Designing a small binder for a DUF86 protein from Hoeflea

The target is a DUF86 domain-containing protein from the bacterium Hoeflea, and the sequence used here may be just one domain of it. Its binding site is mostly helical. Trp19, Met26, Ile40, Leu43, Ala44 and Val86 provide nonpolar surface, with Lys22, Arg41, Lys47, Asp38, Glu39 and Glu50 supplying charges among and around them.

Target sequence: MTAPDFGQRTAVLRSREVWCAKVEAMASGIGFDAFAQDEIRQLAVCKAVEQVGEIAGRLLSKWPDFARDNPEMRLADAYAMRNRLVHGYDQVDLGILYQTSRTAIPDLRRLVVAVLEDS

Starting binder sequence: SKRTKSLIELIEEIMKKVEKLIKKYKSNDGDEDDKDQFILIYFLIWIFIDIVAEGDDGDDDDDDDGDQQSSQLRKLKRILKRLEDR

Computed backbone of the complex, before any changes:
Amino acid sequence: MTAPDFGQRTAVLRSREVWCAKVEAMASGIGFDAFAQDEIRQLAVCKAVEQVGEIAGRLLSKWPDFARDNPEMRLADAYAMRNRLVHGYDQVDLGILYQTSRTAIPDLRRLVVAVLEDS
Amino acid sequence: SKRTKSLIELIEEIMKKVEKLIKKYKSNDGDEDDKDQFILIYFLIWIFIDIVAEGDDGDDDDDDDGDQQSSQLRKLKRILKRLEDR
Repeated sequence: MTAPDFGQRTAVLRSREVWCAKVEAMASGIGFDAFAQDEIRQLAVCKAVEQVGEIAGRLLSKWPDFARDNPEMRLADAYAMRNRLVHGYDQVDLGILYQTSRTAIPDLRRLVVAVLEDS
Repeated sequence: SKRTKSLIELIEEIMKKVEKLIKKYKSNDGDEDDKDQFILIYFLIWIFIDIVAEGDDGDDDDDDDGDQQSSQLRKLKRILKRLEDR
């Protein structure tokens, strides 16, 4: 991997961390019942999770060795979630979306930060 | 592109509705739920602007994501309409 290519991957990873931070900010301090009644928050969280998954697709496509070396990021699963969300907000289970935003995204953010700090 | 232009127009329509809503709800100074909702609306608009600004190579025939972005923007516009009508 060349130096310009490494810098591009780092920028993509930083973008992913930023999107994870947005999901955390929007989902923080809210229970599922309040989330289920808040259509604006649902849509905002959905869009941010879509972006996290979109970036996972870019990582899989451009840096397959990185994807293989970091299986805990579950990049393919994140991209599959993005594809489900892009096909319509109404088709996604709100429980899954809420759980993704409250647990999976914070865990993912920690993994991305750890990779960025090792470089 | 034709699809990018359509998305920009939808975003502009949504921003106009948000400005109208801000004016309507200014007299409700103590409502934290309204403040949280407008913060979220601004985040959402900013997300769509970022997505459109990133653009692709301009091939609308291969960009099914543009149709989904339009659908999501129209959903946002409908939600804002309901807030306006309250």

The binder is an 86-residue miniprotein that meets the target with its second and third helices. Each round alters the current lead, the best design so far, and is compared with it. All the structures and binding outcomes here come from computation, and none has been measured.

What happens if the starting binder takes Phe43→Arg and Phe48→Tyr? Both sit on the second helix, where Phe43 rests on the target's Met26 and Phe48 on its Lys47. Predicted affinity falls, and the starting design stays. The variant has no reliable bound structure to inspect. An arginine near the target's lysines could be repelled, and a tyrosine hydroxyl could be costly to bury, but the pair cannot be separated.

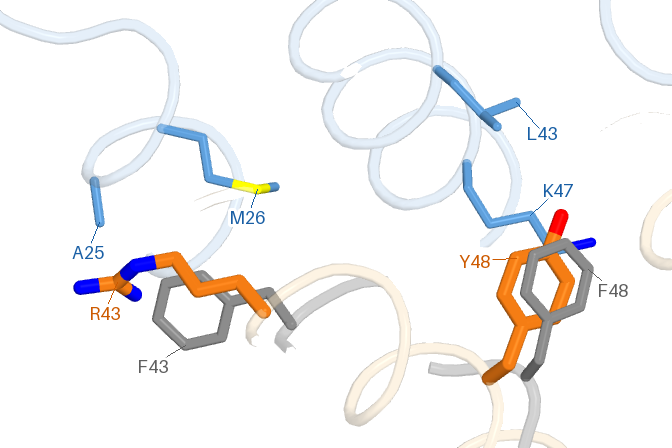
Phe43→Arg and Phe48→Tyr near the target's Met26, Leu43 and Lys47, with old side chains in gray, new ones in orange and target residues in blue. In every panel, a dashed line is a polar contact in that particular model; the text goes by what most predictions agree on, which may be fewer bonds.

How about Phe43→Glu with Gln72→Glu? The binder's Phe43 touches the target's Met26, while Gln72, on the third helix, lies against the target's Lys47 and hydrogen bonds to it and to Glu50. The pair is computed to be favorable and becomes the current lead. Glu43 only grazes the target's Lys22. Glu72 packs against the target's Leu43 and Lys47 and forms a salt bridge with that lysine, though it also sits near the like-charged Glu50. Acids plausibly suit this lysine-bearing surface, but neither change can claim the gain alone.

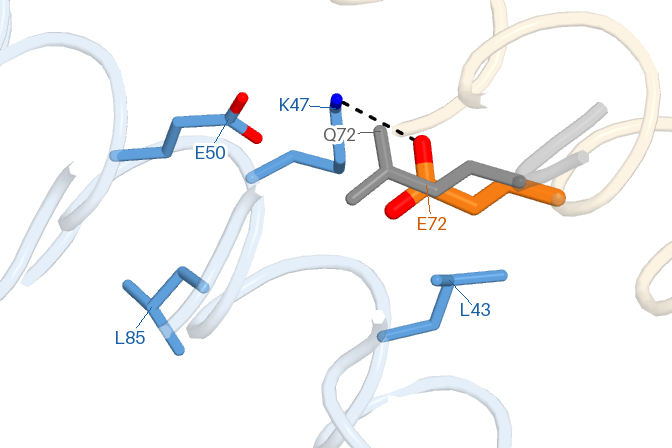
Gln72→Glu beside the target's Leu43, Lys47 and Glu50.

What do the aromatic substitutions Leu44→Phe and Gln68→Tyr do? The binder's Leu44 sits on the target's Leu43 and Ala44. Gln68 touches the target's Val86 and hydrogen bonds to Glu50 and the backbone of Leu85. Predicted affinity is about the same, so the lead stands. Phe44 extends to the target's Lys47, and Tyr68 lies against Glu50 and Val86 without the hydrogen bonds. Added packing may be offsetting lost polar contacts.

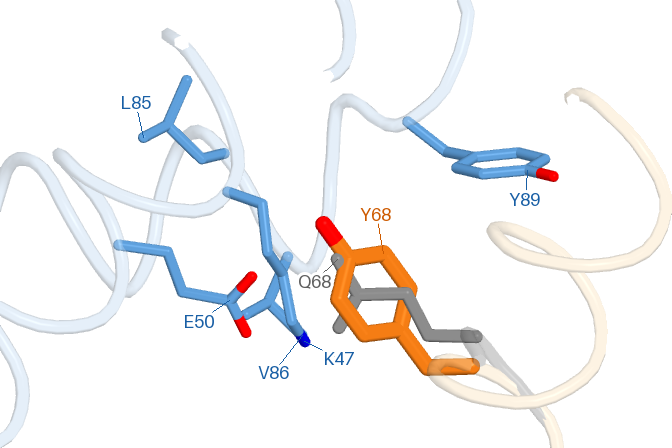
Gln68→Tyr among the target's Glu50, Leu85, Val86 and Tyr89.

And Gln69→Met by itself? This glutamine on the binder's third helix hydrogen bonds to the target's Lys47. Predicted affinity rises, and Met69 is carried forward. The methionine makes no lasting contact with the target, but elsewhere the binder's Asp50 now meets the target's Trp19, and its Ile51 meets Lys47. The benefit seems indirect, perhaps through the way the binder's helices settle together.

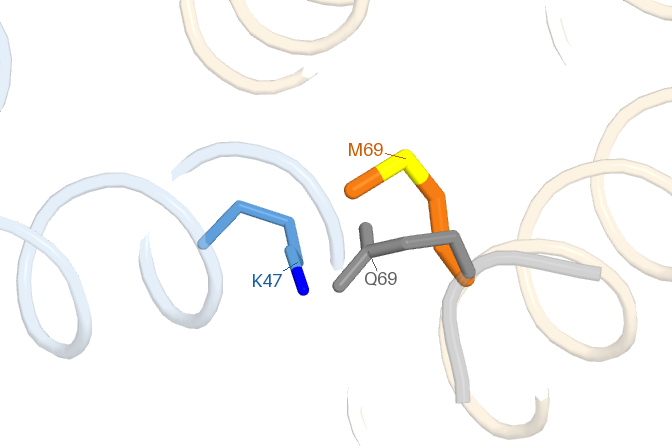
Gln69→Met near the target's Lys47.

What about Gly58→Tyr? The glycine lies in a binder loop and has no steady hold on the target. Predicted affinity hardly moves, and the change is dropped. Tyrosine finds no partner either, so its large ring probably has nothing to offer from this position.

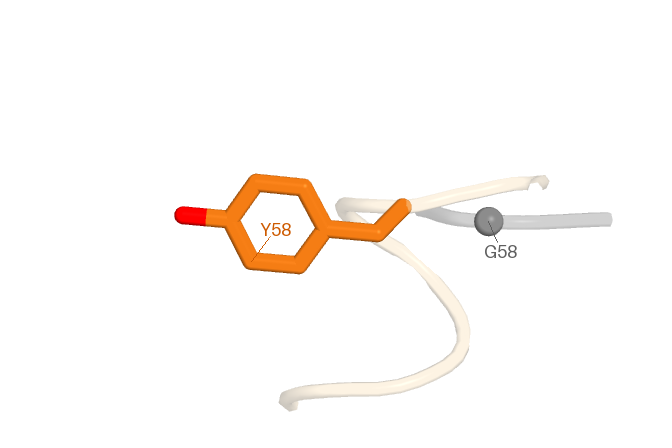
Gly58→Tyr, with no target residue close enough to draw.

Does it matter if a charge is removed with Asp63→Asn? This aspartate on the binder's third helix makes no regular target contact. The change is computed to be neutral and is not kept. Asn63 also stays clear of the target. Elsewhere, the binder's Asp50 gains a salt bridge with the target's Lys22 while its Asp59 approaches the like-charged Glu54, shifts that may cancel.

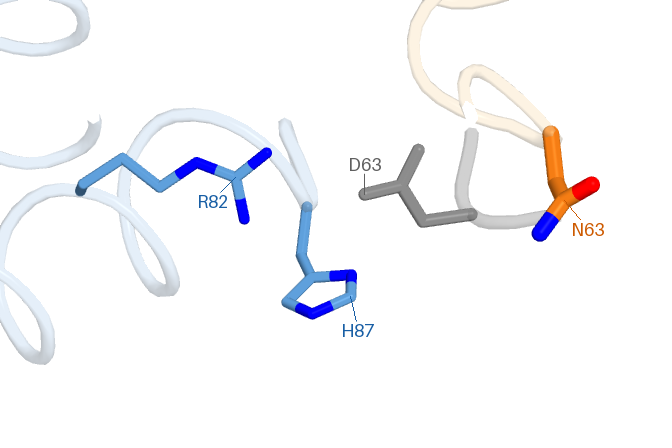
Asp63→Asn, with the target's Arg82 and His87.

What comes of pairing Gln37→Asp with Asp63→Gln? The binder's Gln37, on the second helix, leans on the target's Ile40, and Asp63 has no stable partner on the target. The combination is computed to be unfavorable and is set aside. Asp37 still touches Ile40, and Gln63 remains out of contact. Since an amide at 63 has just proved neutral, suspicion falls on Asp37, which may bring negative charge too near the target's Asp38.

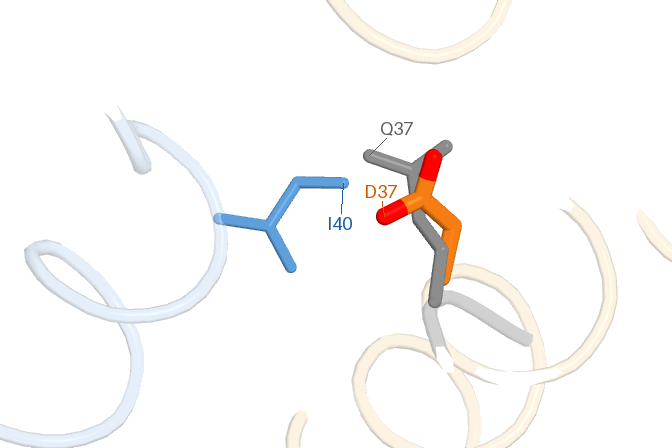
Gln37→Asp next to the target's Ile40.

How does the design respond to Asp57→Ala? This is another binder loop residue without a steady target contact. Predicted affinity holds level, and the lead is unchanged. Alanine makes no contact either, which suggests that this particular charge matters little to the interface.

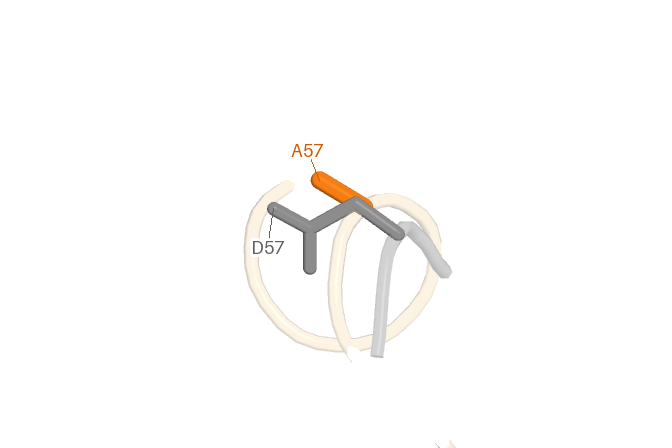
Asp57→Ala, with no target residue near enough to show.

What does Ile11→Ala do? The isoleucine belongs to the binder's first helix and does not engage the target. Predicted affinity falls sharply, so Ile11 stays. Ala11 is equally detached, and a new hydrogen bond from the binder's Gln37 to the target's Asp38 does not explain a loss. The likely cause is internal: a large nonpolar side chain here may brace the helices that do the binding.

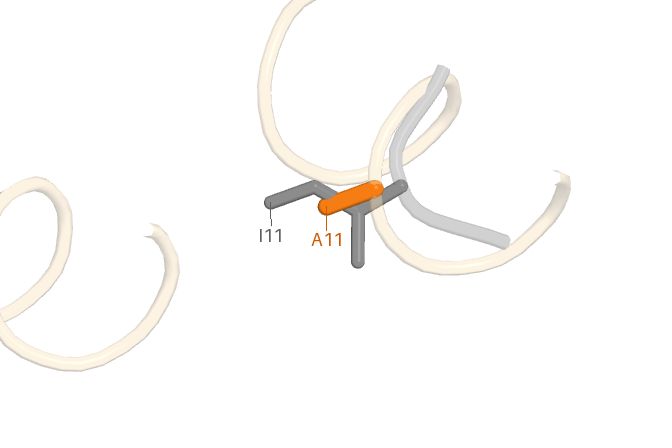
Ile11→Ala, shown without target residues because none is nearby.

What if Ile41→Gln is combined with Phe48→Tyr? The binder's Ile41 touches the target's Ile40, and Phe48 now lies across the target's Leu43 and Lys47. The result is computed to be strongly unfavorable and is discarded. No trustworthy bound structure emerges. Both changes add polar groups to a nonpolar face, and both variants carrying Tyr48 have lost ground, although tyrosine is not tested alone.

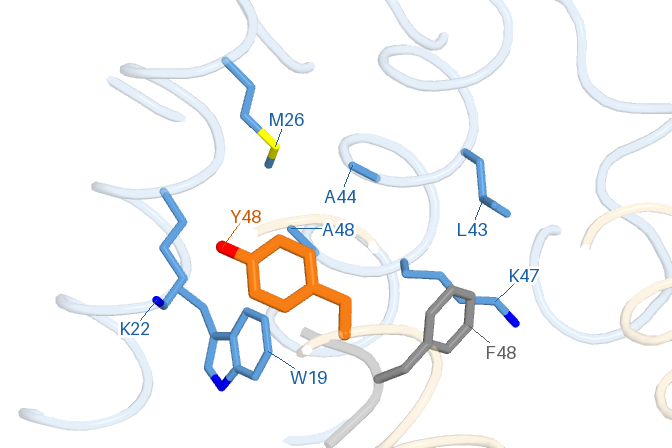
Phe48→Tyr, with target residues including Trp19, Leu43, Ala44 and Lys47.

How do the neighboring changes Ile47→Met and Phe48→Gln fare? The binder's Ile47 nestles among the target's Trp19, Met26, Ala44 and Lys47, while Phe48 covers Leu43 and Lys47. Predicted affinity falls a long way, and neither is kept. Met47 retains most of the isoleucine's partners and reaches the target's Lys22, but Gln48 only brushes Lys47. The binder's Glu72 also loses touch with the target's Leu43. Removing the ring is the more obvious suspect, though methionine may contribute.

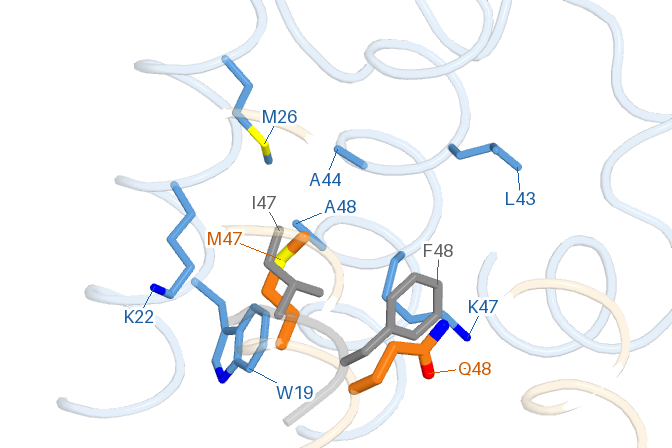
Ile47→Met and Phe48→Gln facing the target's Trp19, Met26, Leu43 and Lys47.

What is the effect of Ile47→Gly together with Asp65→Ala? The binder's Ile47 occupies that same patch around the target's Trp19 and Met26, whereas Asp65, on the third helix, only skims the target's Arg82 and Val86. This pair is computed to be unfavorable, leaving the lead in place. Gly47 scarcely reaches the target, and Ala65 settles on Val86. The binder's Glu72 loses its packing against Leu43 and Lys47. Despite some new contacts elsewhere, glycine probably leaves a gap and makes the helix less stable.

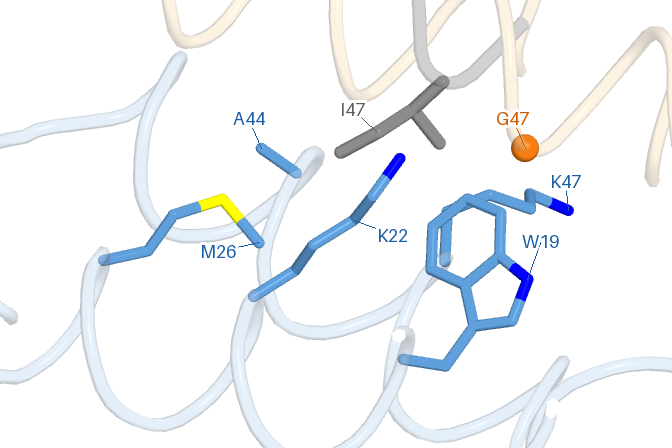
Ile47→Gly opposite the target's Trp19, Met26, Ala44 and Lys47.

Next, what about Phe48→Leu with Asp65→Pro? The binder's Phe48 rests on the target's Leu43 and Lys47, and Asp65 makes only glancing contact with Arg82 and Val86. A large fall in predicted affinity follows, and the lead stays. The complex cannot be modelled with confidence. Leucine may fill the space less well than a flat ring, but proline can disrupt a helix, so either could be responsible.

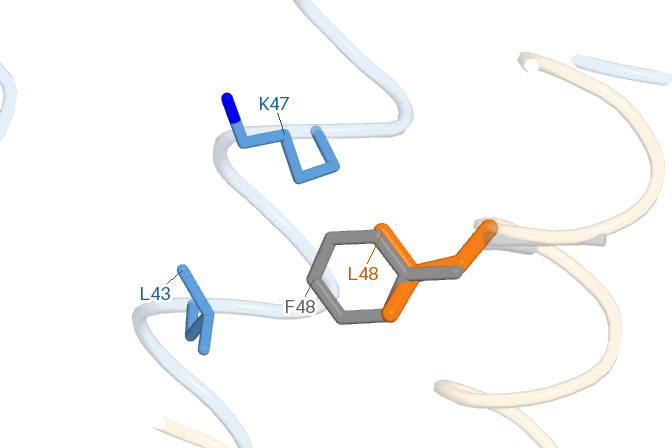
Phe48→Leu near the target's Leu43 and Lys47.

What happens with Leu44→Val alone? The binder's leucine packs against the target's Leu43 and Ala44. Predicted affinity falls, and leucine is retained. Valine touches the same residues, so the contacts themselves do not explain the loss. Its shorter, branched side chain may fit less snugly, and it is generally less comfortable in a helix.

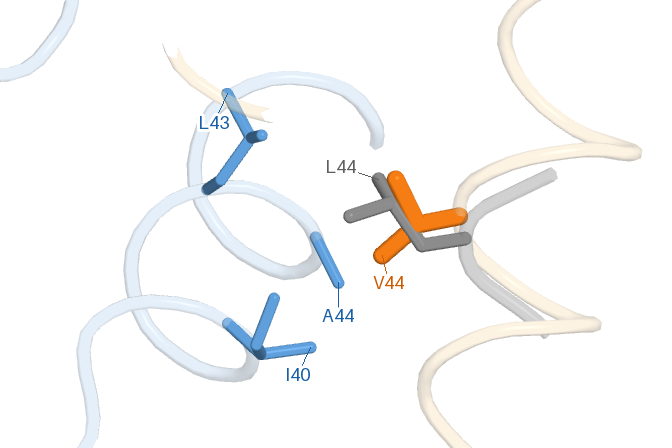
Leu44→Val against the target's Ile40, Leu43 and Ala44.

How do Ile41→Ala and Gln68→Lys work together? The binder's Ile41 touches the target's Ile40, and Gln68 at this stage rests on the target's Val86 and Tyr89. The pair is computed to be favorable, and both enter the current lead. Ala41 still meets Ile40. Lys68 keeps the Val86 contact and forms a salt bridge with the target's Glu50, despite lying near the positive Lys47. The binder's Gln37 also gains a hydrogen bond to the target's Asp38, and its Asp50 a salt bridge to Lys22. Better charge pairing is a plausible reason, though the alanine's share is unknown.

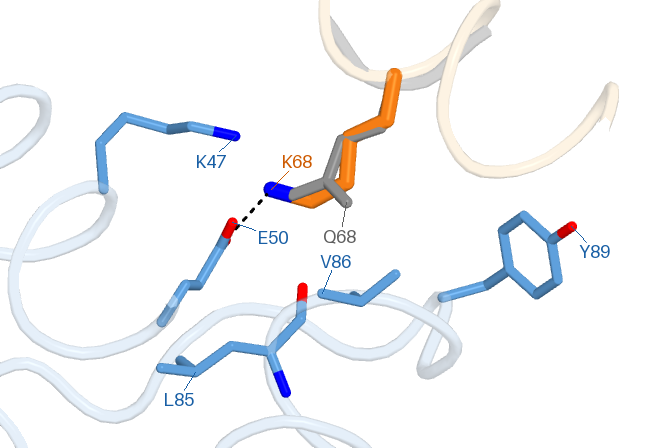
Gln68→Lys among the target's Lys47, Glu50 and Val86.

What follows from two valine substitutions, Ile51→Val and Leu76→Val? The binder's Ile51, on the second helix, contacts the target's Trp19 and Gln51, while Leu76, on the third, contacts Ile40. Predicted affinity falls, and the pair is dropped. Val51 keeps its partners and adds the target's Lys47, but Val76 loses Ile40 and only just reaches Leu43. The binder's Glu72 also stops packing on Lys47. Position 76 may need leucine's reach.

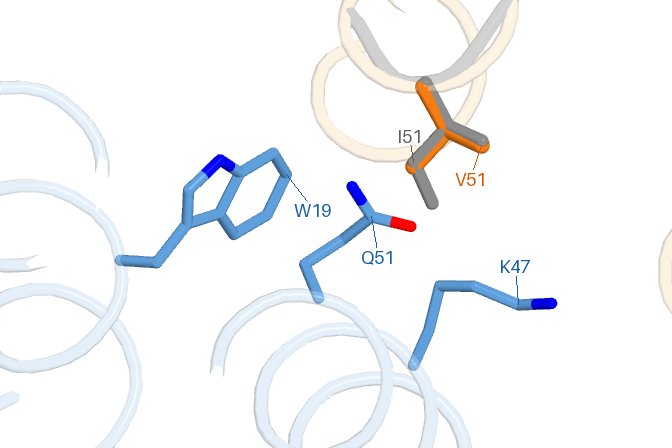
Ile51→Val beside the target's Trp19, Lys47 and Gln51.

And if Ile51→Val is paired with Asp36→Glu? The binder's Ile51 again starts against the target's Trp19 and Gln51, and Asp36, on the same helix, has no steady target contact. Predicted affinity is essentially unchanged, so the lead holds. Val51 once more touches Trp19, Lys47 and Gln51, while Glu36 stays unengaged. Valine therefore seems tolerable at 51, which points toward Val76 as the previous round's problem.

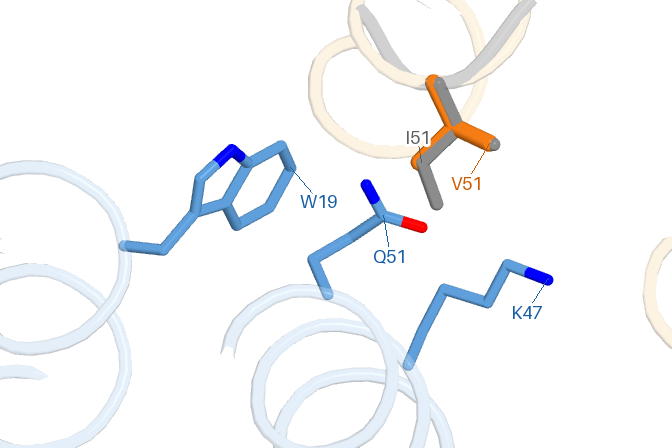
Ile51→Val with the target's Trp19, Lys47 and Gln51.

What does Leu44→Phe do on its own? The binder's Leu44 still sits on the target's Leu43 and Ala44. The change is computed to be unfavorable, and leucine stays. Phenylalanine touches the same residues, and the binder's Ile47 and Lys75 gain contacts with the target's Lys47 and Leu43, respectively, so extra contact is no guarantee of improvement. With valine also losing ground, leucine's shape seems the best fit of the three. The earlier neutral result with Phe44 included Tyr68 and came from a different lead.

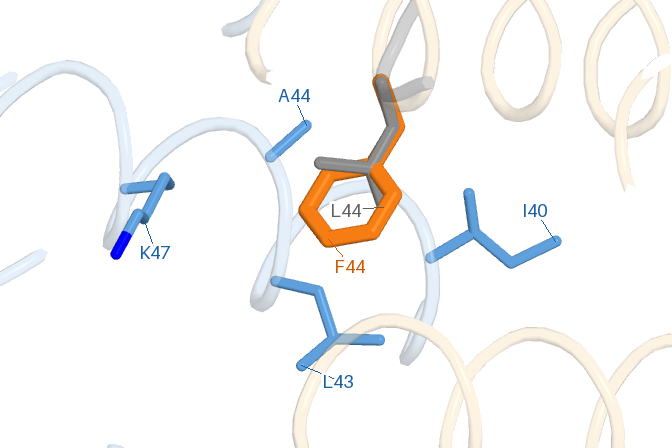
Leu44→Phe near the target's Ile40, Leu43, Ala44 and Lys47.

The best design overall is the lead formed by adding Ile41→Ala and Gln68→Lys to the earlier Phe43→Glu, Gln72→Glu and Gln69→Met. Its predicted affinity is far above that of the starting binder, and its interface is modelled with confidence.

Final binder sequence: SKRTKSLIELIEEIMKKVEKLIKKYKSNDGDEDDKDQFILAYELIWIFIDIVAEGDDGDDDDDDDGDKMSSELRKLKRILKRLEDR

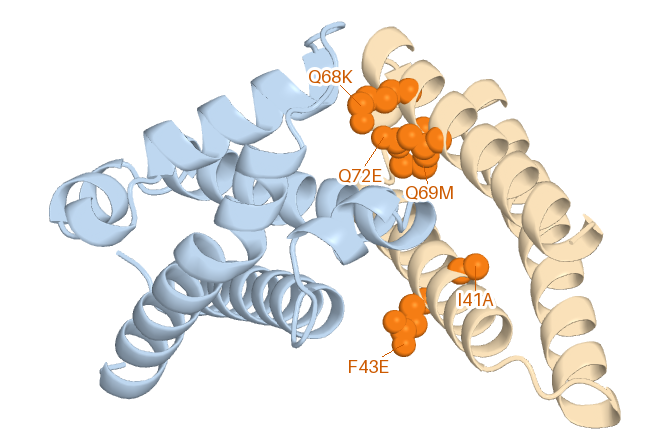
The final complex, with the target in pale blue, the binder in pale orange and the side chains that differ from the start as orange spheres.

For this target, the predictions favor a nonpolar face on the binder's second helix. Leu40 covers the target's Met26, Ile40 and Arg41, Leu44 fits against Leu43 and Ala44, Ile47 meets Trp19 and Met26, and Phe48 lies on Lys47. Isoleucine or valine appears to serve at binder position 51, and alanine is enough at 41. From the third helix, Leu76 and Ile79 close in on the target's Ile40.

Around that face, the predictions favor complementary polar partners: binder Glu72 for target Lys47, Lys68 for Glu50, Asp50 for Lys22, Arg82 for Glu39, and a neutral Gln37 for Asp38. They also favor Met69 and a bulky Ile11 in the binder, apparently for indirect reasons, while the loop changes at 57 and 58 make little difference. The clearest things to avoid are alanine at binder position 11 and valine or phenylalanine at 44. On evidence from paired changes, the predictions also discourage replacing Phe48, stripping the side chain from 47, shortening Leu76 or putting an acid at 37.